The target is the mite group 2 allergen Gly d 2.02.

Target sequence: GKMKFKDCGKGEVTELDITDCSGDFCVIHRGKPLTLEAKFAANQDTTKATIKVLAKVAGTPIQVPGLETDGCKFVKCPIKKGDPIDFKYTTTVPAILPKVKAEVTAELVGDHGVLACGRFGRQVE

Starting antibody Fv, numbered sequentially along each chain: VH: QVQLVQSGAEVKKPGASVKVSCKASGYTFTKYNIHWVRQAPGQGLEWIGYIFLGIGYTYYNQKFKNRVTMTRDTSTSTAYMELSRLRSEDTAVYYCARVLSIDDSEPSAFAIWGQGTTLTVSS VL: DIQMTQSPSSLSASVGDRVTITCKASQSLYFDRINYLNWYQQKPGKAPKLLIYAASSLQSGVPSRFSGSGSGTDFTLTISPVQAEDFATYYCQQLLYQPATFGAGTKLELK

Predicted complex (target, then binder):
Amino acid sequence: GKMKFKDCGKGEVTELDITDCSGDFCVIHRGKPLTLEAKFAANQDTTKATIKVLAKVAGTPIQVPGLETDGCKFVKCPIKKGDPIDFKYTTTVPAILPKVKAEVTAELVGDHGVLACGRFGRQVE
Amino acid sequence: QVQLVQSGAEVKKPGASVKVSCKASGYTFTKYNIHWVRQAPGQGLEWIGYIFLGIGYTYYNQKFKNRVTMTRDTSTSTAYMELSRLRSEDTAVYYCARVLSIDDSEPSAFAIWGQGTTLTVSS
Amino acid sequence: DIQMTQSPSSLSASVGDRVTITCKASQSLYFDRINYLNWYQQKPGKAPKLLIYAASSLQSGVPSRFSGSGSGTDFTLTISPVQAEDFATYYCQQLLYQPATFGAGTKLELK
């Protein structure tokens, strides 16, 4: 469902939807599929779009292992400035993740910097 | 006032194991992690891994994965690192370290270090 | 693993000099407006001491003659003016990707 999120870009993202989640916080289950959908207008021309996801747990940054980082598998590249983007990312939550609560930051990065960025809370179960 | 105090120097033979302790004081132990770093004589710093002290979750540098175990005792605020099947190249000073802050708005860095534990592995 | 390349491996300086040390990461360390690059000083027989975090933020209790700059993959530690107590080994370190990695170190020696 629709999520509340904190902007960490320049307001590009207008909507964030995560399966089986709503509001400020999302419980995700290890080994289960998760679909994230973000809507934004492209702020640059870019030939690539790199997915970066980070959480901090007890002051230690954690990269989420096994996630696809090539955003061009989920949107058509190259992207032109002004293109409306419906970025839909599906993954299986890795079973190796620690069972913790964290604020997750997700970025999509193009040739000239951040295309989109958002923060939201999650608990891995 | 925040301190990490490590166990004393160890001398071991090849094939043995060592267990180094790191006692924390001056803060809420279970809210943080402990990282372990070693330094061979005349060499640079090498990261071994960390333990999340609240839940016991560990992540090890693959170089050490089959030989290292990190544990903790929350009742004594003490973290432990055990290294098995020791070789002469494991001769090093072993450090525990804690990050600057658990606040997600703060950068991450090793601000608090134990004094180091010297391990000598010789036949 | 992220490679951290420090340069030079050693240098000699006099008290009063300006010294620069560089660190290059094999991937960008910039994420969500933070550069995850730290600088440590280490004297013989002592634990490392944090000097600079987030590329340019000075740790509490560290003299202002130490400064850090750079972003992304290229970073610089500057000591100006060098003091007698600054002769030590300096390490850069990334703490964004696992495993955490350090540069090989730069030994600053009295000329």
């Amino acid at each position: 469902g629709k999520m509340k999120f904190k902007d960490c870009g320049k307001g590009e993202v207008t909507e964030l939807d995560i399966t089986d989640c709503s509001g400020d916080f999302c419980v995700i289950h290890r080994g289960k599929p998760l679909t994230l959908e973000a809507k934004f207008a492209a702020n640059q021309d870019t030939t690539k779009a790199t997915i970066k996801v980070l959480a901090k747990v007890a002051g230690t940054p954690i990269q989420v292992p096994g996630l696809e980082t090539d955003g061009c598998k989920f949107v058509k590249c190259p992207i032109k400035k002004g293109d409306p983007i419906d970025f839909k990312y599906t993954t299986t939550v890795p079973a190796i993740l620690p069972k913790v609560k964290a604020e997750v930051t997700a970025e999509l990065v193009g040739d000239h910097g951040v295309l989109a960025c958002g923060r939201f809370g999650r608990q891995v179960e | 006032q925040v301190q990490l105090v490590q166990s004393g120097a160890e001398v071991k033979k090849p094939g043995a194991s060592v267990k180094v302790s790191c006692k924390a004081s001056g803060y809420t132990f279970t809210k943080y992690n402990i990282h372990w770093v070693r330094q061979a004589p005349g060499q640079g710093l090498e990261w071994i891994g960390y333990i999340f002290l609240g839940i016991g979750y560990t992540y090890y540098n693959q170089k050490f994965k089959n030989r290292v175990t990190m544990t903790r005792d929350t009742s004594t605020s003490t973290a432990y690192m055990e290294l098995s099947r020791l070789r002469s190249e494991d001769t090093a000073v072993y450090y525990c370290a804690r990050v600057l802050s658990i606040d997600d708005s703060e950068p991450s860095a090793f601000a608090i270090w134990g004094q180091g534990t010297t391990l000598t592995v010789s036949s | 693993d992220i490679q951290m390349t420090q340069s030079p491996s050693s240098l000699s300086a006099s008290v009063g000099d300006r010294v620069t040390i560089t660190c290059k990461a094999s991937q960008s360390l910039y994420f969500d407006r933070i550069n995850y690059l730290n600088w440590y000083q280490q004297k013989p027989g002592k634990a490392p001491k944090l000097l600079i975090y987030a590329a340019s933020s000075l740790q509490s209790g560290v003299p202002s003659r130490f400064s850090g700059s750079g972003s992304g993959t290229d970073f610089t530690l500057t000591i100006s003016p060098v003091q007698a107590e600054d002769f030590a080994t300096y390490y850069c370190q990334q703490l964004l990707y696992q495993p955490a990695t350090f540069g090989a170190g730069t030994k600053l020696e009295l000329k």

Every structure and every effect on binding described here was computed, not measured.

## Variant 1

Here heavy-chain I55P/E106G with light-chain R33S kept predicted binding steady, and the starting design remained the parent. Heavy-chain Gly106 still hydrogen-bonded to target Lys56, since that bond used the binder's backbone. Heavy-chain Pro55 only grazed target Val100, and light-chain Ser33 gave up the arginine's bonds to the backbone of target Cys8 and Gly9, suggesting that these contacts were dispensable.

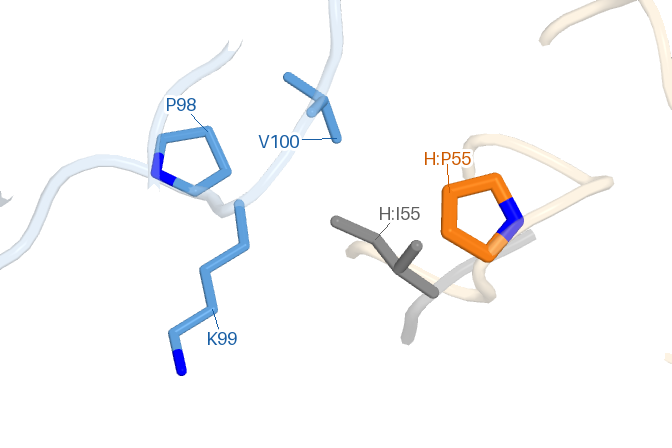
Heavy-chain I55P, with the old side chain gray, the new one orange, and target Pro98, Lys99 and Val100 blue. In every panel, a dashed line is a polar contact in that particular model; the description keeps to bonds found in a majority of the models.

## Variant 2

Predicted binding for heavy-chain N33F was about equal to that of the parent, which was retained. In CDR-H1, the asparagine's hydrogen bond to target Thr60 gave way to a ring resting against target Val57, Ala58 and Thr60. Heavy-chain His35 and Tyr50 lost their own contacts with that threonine, so gains and losses may have cancelled.

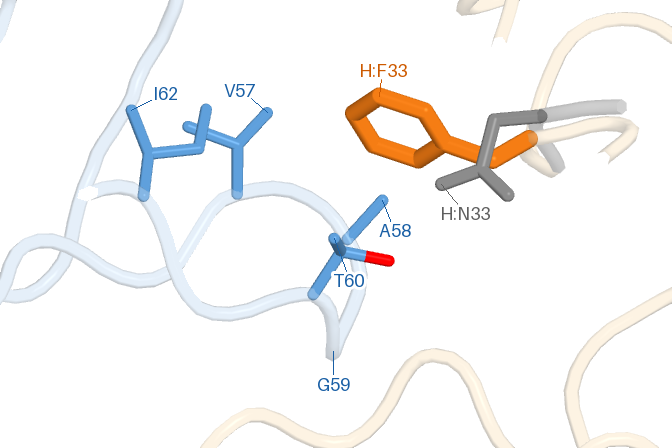
Heavy-chain N33F beside target Val57, Ala58, Thr60 and Ile62.

## Variant 3

The computed outcome of heavy-chain D104N was no real change in binding, and the parent stood. This CDR-H3 mutation removed a negative charge near target Glu103, and the amide hydrogen-bonded to the backbone of target Lys56, Ala58 and Gly59. That looked favorable, but contacts lost elsewhere, with target Thr60, Ile96 and Val100, may have offset it.

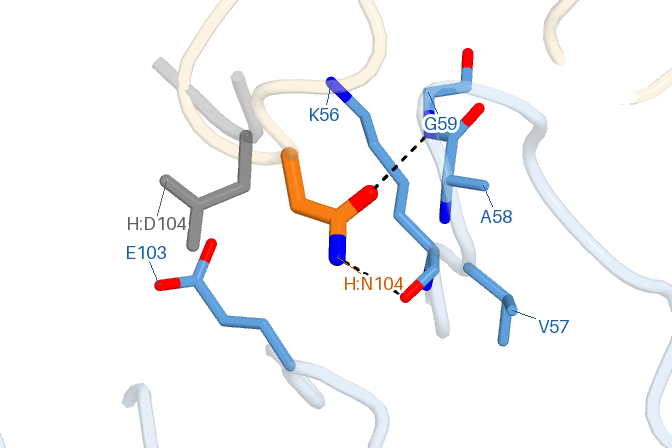
Heavy-chain D104N beside target Lys56 to Gly59 and Glu103.

## Variant 4

Modeling suggested that, upon heavy-chain F52N/Y57I with light-chain L96F, the binder lost much of its affinity. In the parent, the two CDR-H2 rings lay against target Val57 and Pro98, and the light-chain leucine against target Leu54. Removing aromatic surface may have hurt, but the variant could not be placed reliably on the target, so the cause remained uncertain.

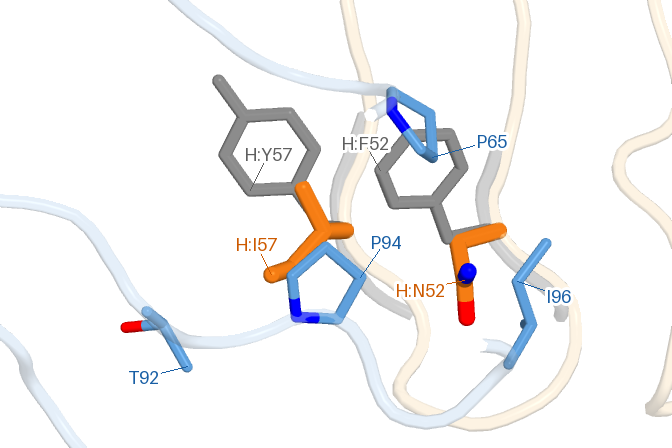
Heavy-chain F52N/Y57I, with the old binder laid onto the new pose, near target Pro65, Thr92, Pro94 and Ile96.

## Variant 5

Here heavy-chain F52P/S108V sharply lowered predicted binding. Proline removed the ring that had met target Val57, while valine lacked the hydroxyl with which serine could bond to the backbone of target Gly59. Again no trustworthy pose emerged, and neither mutation could be blamed alone.

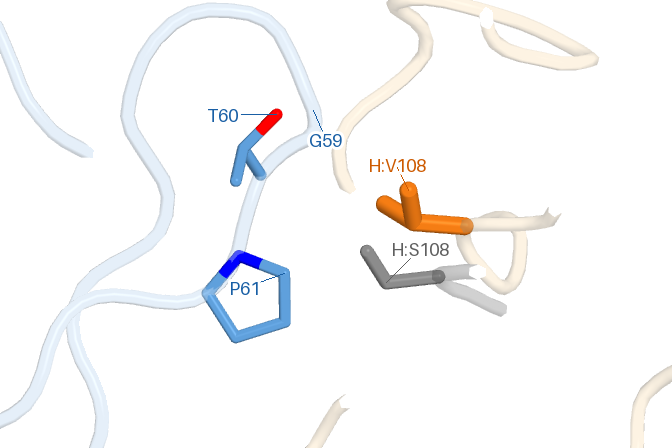
Heavy-chain S108V beside target Gly59, Thr60 and Pro61.

## Variant 6

For heavy-chain Y57S with light-chain F31V, predicted binding was worse than the parent's. Light-chain Phe31 had spanned target Lys52, Leu54, Thr105 and Glu107 on the strands, whereas valine reached only Leu54. Heavy-chain Ser57 scarcely reached target Pro98 and lost the tyrosine's bond to the backbone of target Ile96. Both side chains shrank, so reduced packing was a plausible cause.

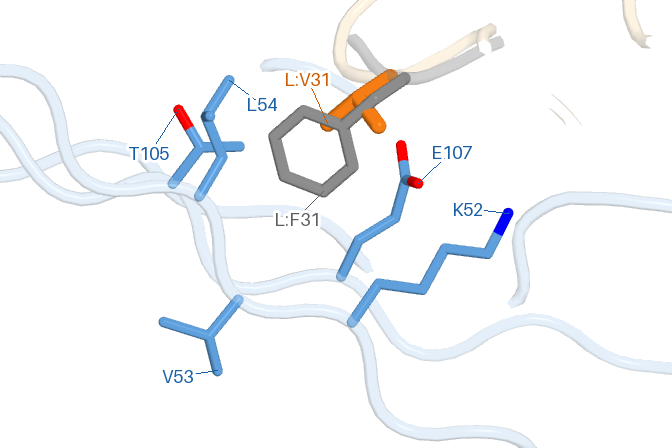
Light-chain F31V beside target Lys52, Leu54, Thr105 and Glu107.

## Variant 7

The outcome of heavy-chain N33F/D104N was a slight predicted gain in binding, and this variant became the parent. Heavy-chain Phe33 covered target Val57, Ala58, Thr60 and Ile62, while heavy-chain Asn104 bonded to the backbone of target Lys56, Ala58 and Gly59 without placing a charge by Glu103. Neither mutation had helped alone, so packing and hydrogen bonding on the same loop may have reinforced each other.

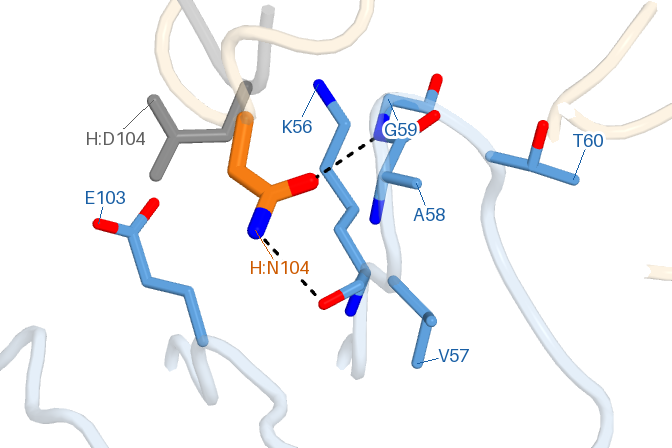
Heavy-chain D104N beside target Lys56 to Thr60 and Glu103.

## Variant 8

Modeling suggested that, upon light-chain Y36R, the binder gained affinity, and the mutation was carried forward. The CDR-L1 tyrosine had touched target Leu54 and hydrogen-bonded to target Lys56. Arginine did neither and put a positive charge near that lysine, so its own contacts did not explain the gain. The benefit may have been indirect, as heavy-chain His35 regained its bond to target Thr60 and heavy-chain Ser108 formed one to target Lys56.

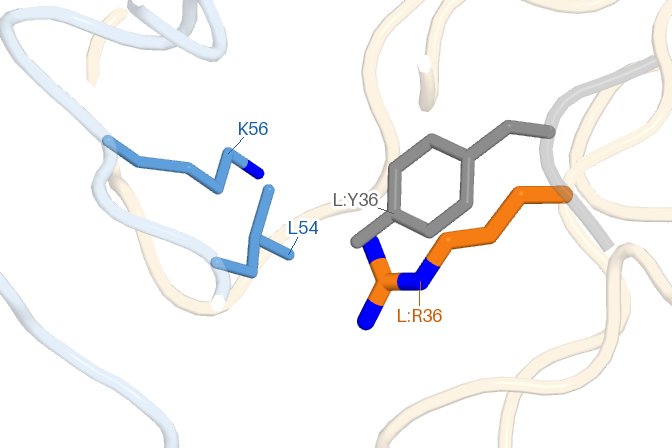
Light-chain Y36R beside target Leu54 and Lys56.

## Variant 9

Here heavy-chain I102T with light-chain R33G/Q98P slightly raised predicted binding, giving a new parent. In CDR-L3, light-chain Pro98 traded a bond to the backbone of target Pro61 for packing along Pro61, Ile62 and Gln63. Heavy-chain Thr102 preserved the contacts with target Ala58 and Gly59, while light-chain Gly33 lost all the arginine's contacts, including a salt bridge to target Asp7. Heavy-chain Tyr50 also gained a bond to the backbone of target Gln63. A closer fit along this loop may have outweighed the losses, though no single mutation could be credited.

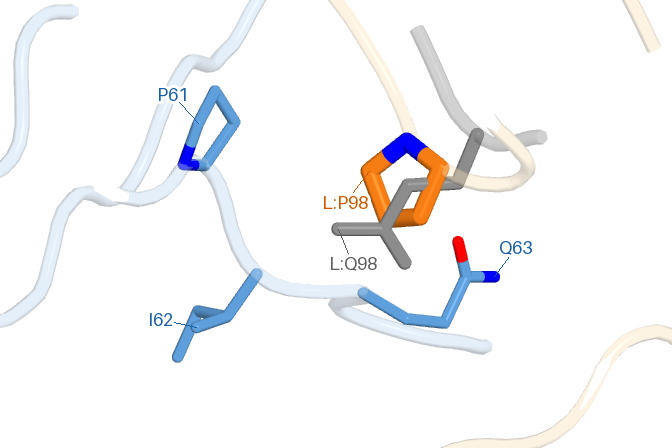
Light-chain Q98P beside target Pro61, Ile62 and Gln63.

## Variant 10

Predicted binding for heavy-chain D103N roughly matched that of the parent, which was kept. The aspartate had only brushed target Lys56 and Gly59, and asparagine only brushed Lys56. Its charge probably mattered little with so little contact.

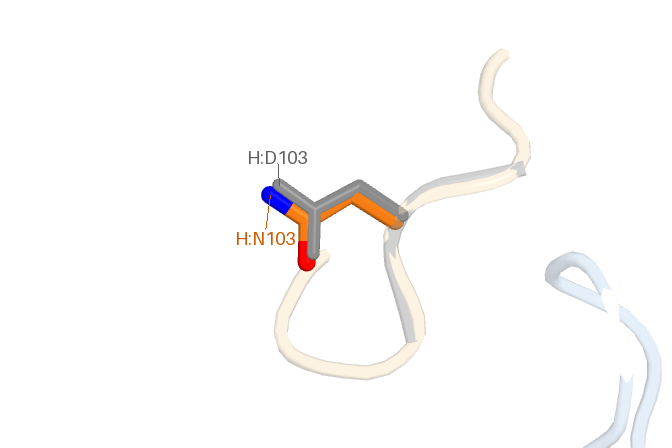
Heavy-chain D103N, with no target residue close enough to be drawn.

## Variant 11

The computed outcome of heavy-chain S105H with light-chain L96V was a loss of binding. Where serine had hardly reached the target, histidine bonded to target Glu103 and leaned on target Arg119. However, the shorter light-chain Val96 largely withdrew from target Leu54, and heavy-chain Phe33 and His35 lost contacts with the target loop. The added contacts apparently did not make up for the lost ones.

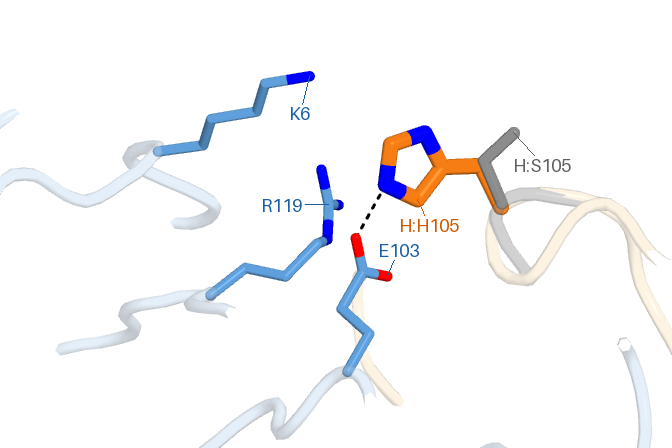
Heavy-chain S105H beside target Lys6, Glu103 and Arg119.

## Variant 12

Modeling suggested that, upon heavy-chain Y57F, the binder retained its affinity, and the parent was unchanged. The ring still lay on target Pro98 and also reached target Ile62, although a few packing contacts elsewhere were lost. The tyrosine hydroxyl therefore seemed unnecessary.

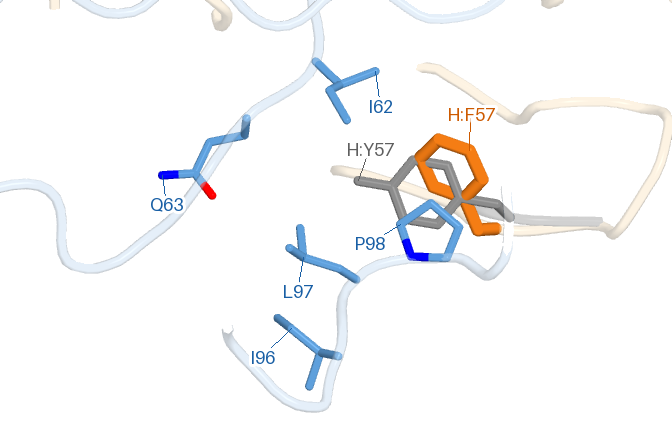
Heavy-chain Y57F beside target Ile62, Ile96 and Pro98.

## Variant 13

Here light-chain Y97G left predicted binding level and was not adopted. Removing the ring ended its packing against target Leu54, and light-chain Leu96 lost the same contact. This tolerance suggested that CDR-L3 packing on target Leu54 was not essential, and cautioned against blaming variant 11 on that contact alone.

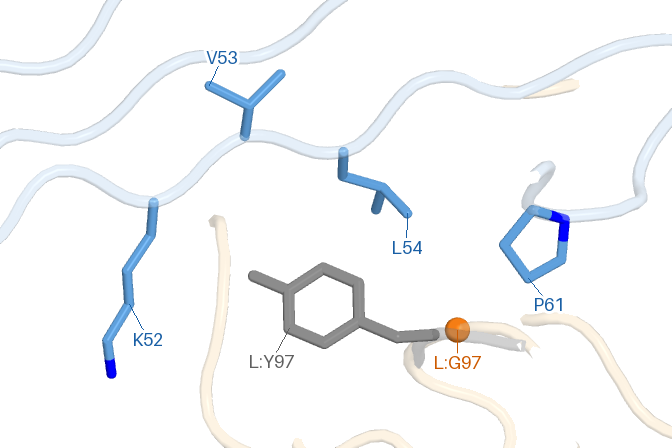
Light-chain Y97G beside target Lys52, Leu54 and Pro61.

## Variant 14

For heavy-chain Y59L/N104S with light-chain P98L, predicted binding fell below the parent's. Heavy-chain Ser104 kept its backbone bond to target Lys56 but lost the amide's bonds to the backbone of target Lys56, Ala58 and Gly59, probably being too short. Light-chain Leu98 no longer met target Pro61, while heavy-chain Leu59 still touched target Gln63. A looser hold on the loop was a likely cause, though the mutations were not separated.

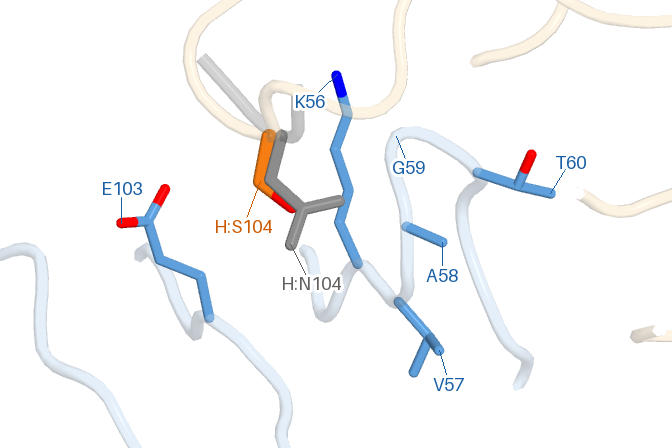
Heavy-chain N104S beside target Lys56 to Thr60 and Glu103.

## Variant 15

The outcome of heavy-chain S108Y with light-chain L96T was a large predicted loss of binding. Tyrosine lay along target Gly59, Thr60 and Pro61 and bonded to Thr60, but the serine's bonds to target Lys56 and Gly59 disappeared, as did bonds made by heavy-chain His35 and Tyr50. Light-chain Thr96 still touched target Leu54. The bulky ring may have displaced the target loop, although a cost from the threonine could not be excluded.

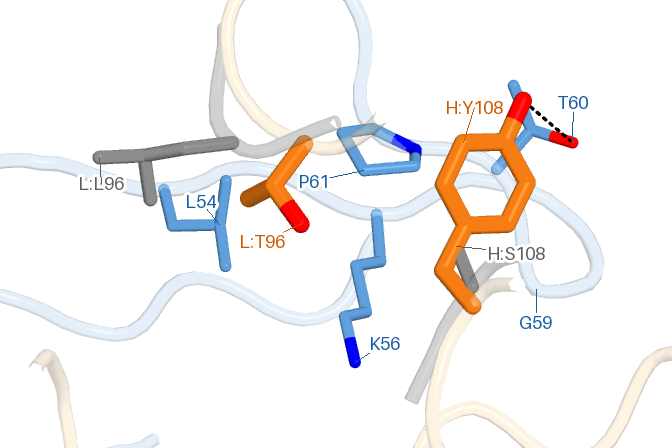
Heavy-chain S108Y and light-chain L96T beside target Leu54, Lys56 and Gly59 to Pro61.

## Variant 16

Modeling suggested that, upon light-chain F31M, the binder held its affinity, and the parent stayed. Methionine covered the same target residues as phenylalanine: Lys52, Val53, Leu54, Thr105 and Glu107. Set beside the valine of variant 6, this suggested that nonpolar reach mattered more than aromaticity.

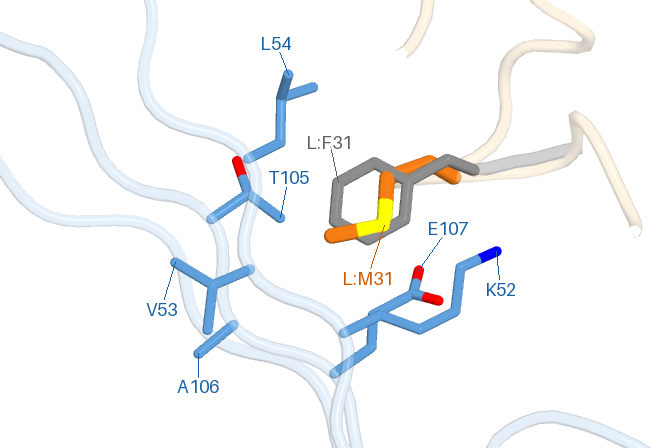
Light-chain F31M beside target Lys52 to Leu54 and Thr105 to Glu107.

## Variant 17

Here heavy-chain N104E lowered predicted binding. Glutamate still bonded to the backbone of target Ala58 and Gly59 but not to that of Lys56, and heavy-chain Tyr50, Thr102 and Ser108 each lost a hydrogen bond. It also restored a negative charge beside target Glu103. Since aspartate and asparagine had fared alike in variant 3, the extra length may have mattered as well as the charge.

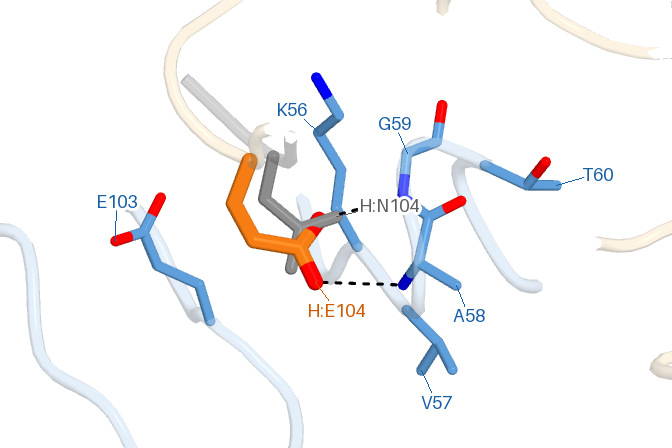
Heavy-chain N104E beside target Lys56 to Thr60 and Glu103.

## The final design and what the target wants

Variant 9 was the best design overall, with predicted binding far better than at the start. It carried heavy-chain N33F/I102T/D104N and light-chain R33G/Y36R/Q98P.

Final sequence: VH: QVQLVQSGAEVKKPGASVKVSCKASGYTFTKYFIHWVRQAPGQGLEWIGYIFLGIGYTYYNQKFKNRVTMTRDTSTSTAYMELSRLRSEDTAVYYCARVLSTDNSEPSAFAIWGQGTTLTVSS VL: DIQMTQSPSSLSASVGDRVTITCKASQSLYFDGINRLNWYQQKPGKAPKLLIYAASSLQSGVPSRFSGSGSGTDFTLTISPVQAEDFATYYCQQLLYPPATFGAGTKLELK

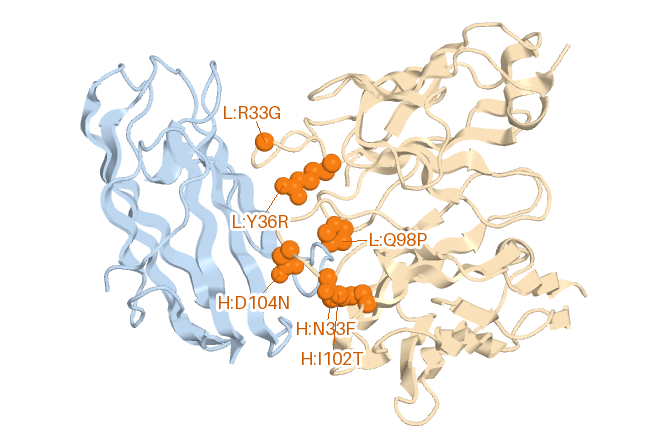
The whole final complex, with the target pale blue, the binder pale orange and the side chains that differ from the start as orange spheres.

The predictions favored a close hold on the target from Lys56 to Gln63. On the heavy chain, this meant a ring at position 33 paired with a neutral amide at 104 to bond to the target backbone. A small hydroxyl at heavy-chain 108 and rings at heavy-chain 52 and 57 also appeared worth keeping. On the light chain, they favored a large nonpolar residue at 31 to cover the target strands, arginine at 36 for reasons that remained unclear, and proline at 98 as part of a combined change. Heavy-chain 55, 103 and 106 and light-chain 33 and 97 tolerated the replacements tried.

The clearest single change to avoid was glutamate at heavy-chain 104. Every variant that replaced heavy-chain Phe52, heavy-chain Ser108 or light-chain Leu96 also lost predicted affinity, although always alongside other mutations. New contacts were no guarantee of a predicted gain, especially when they came at the expense of hydrogen bonds to the target loop.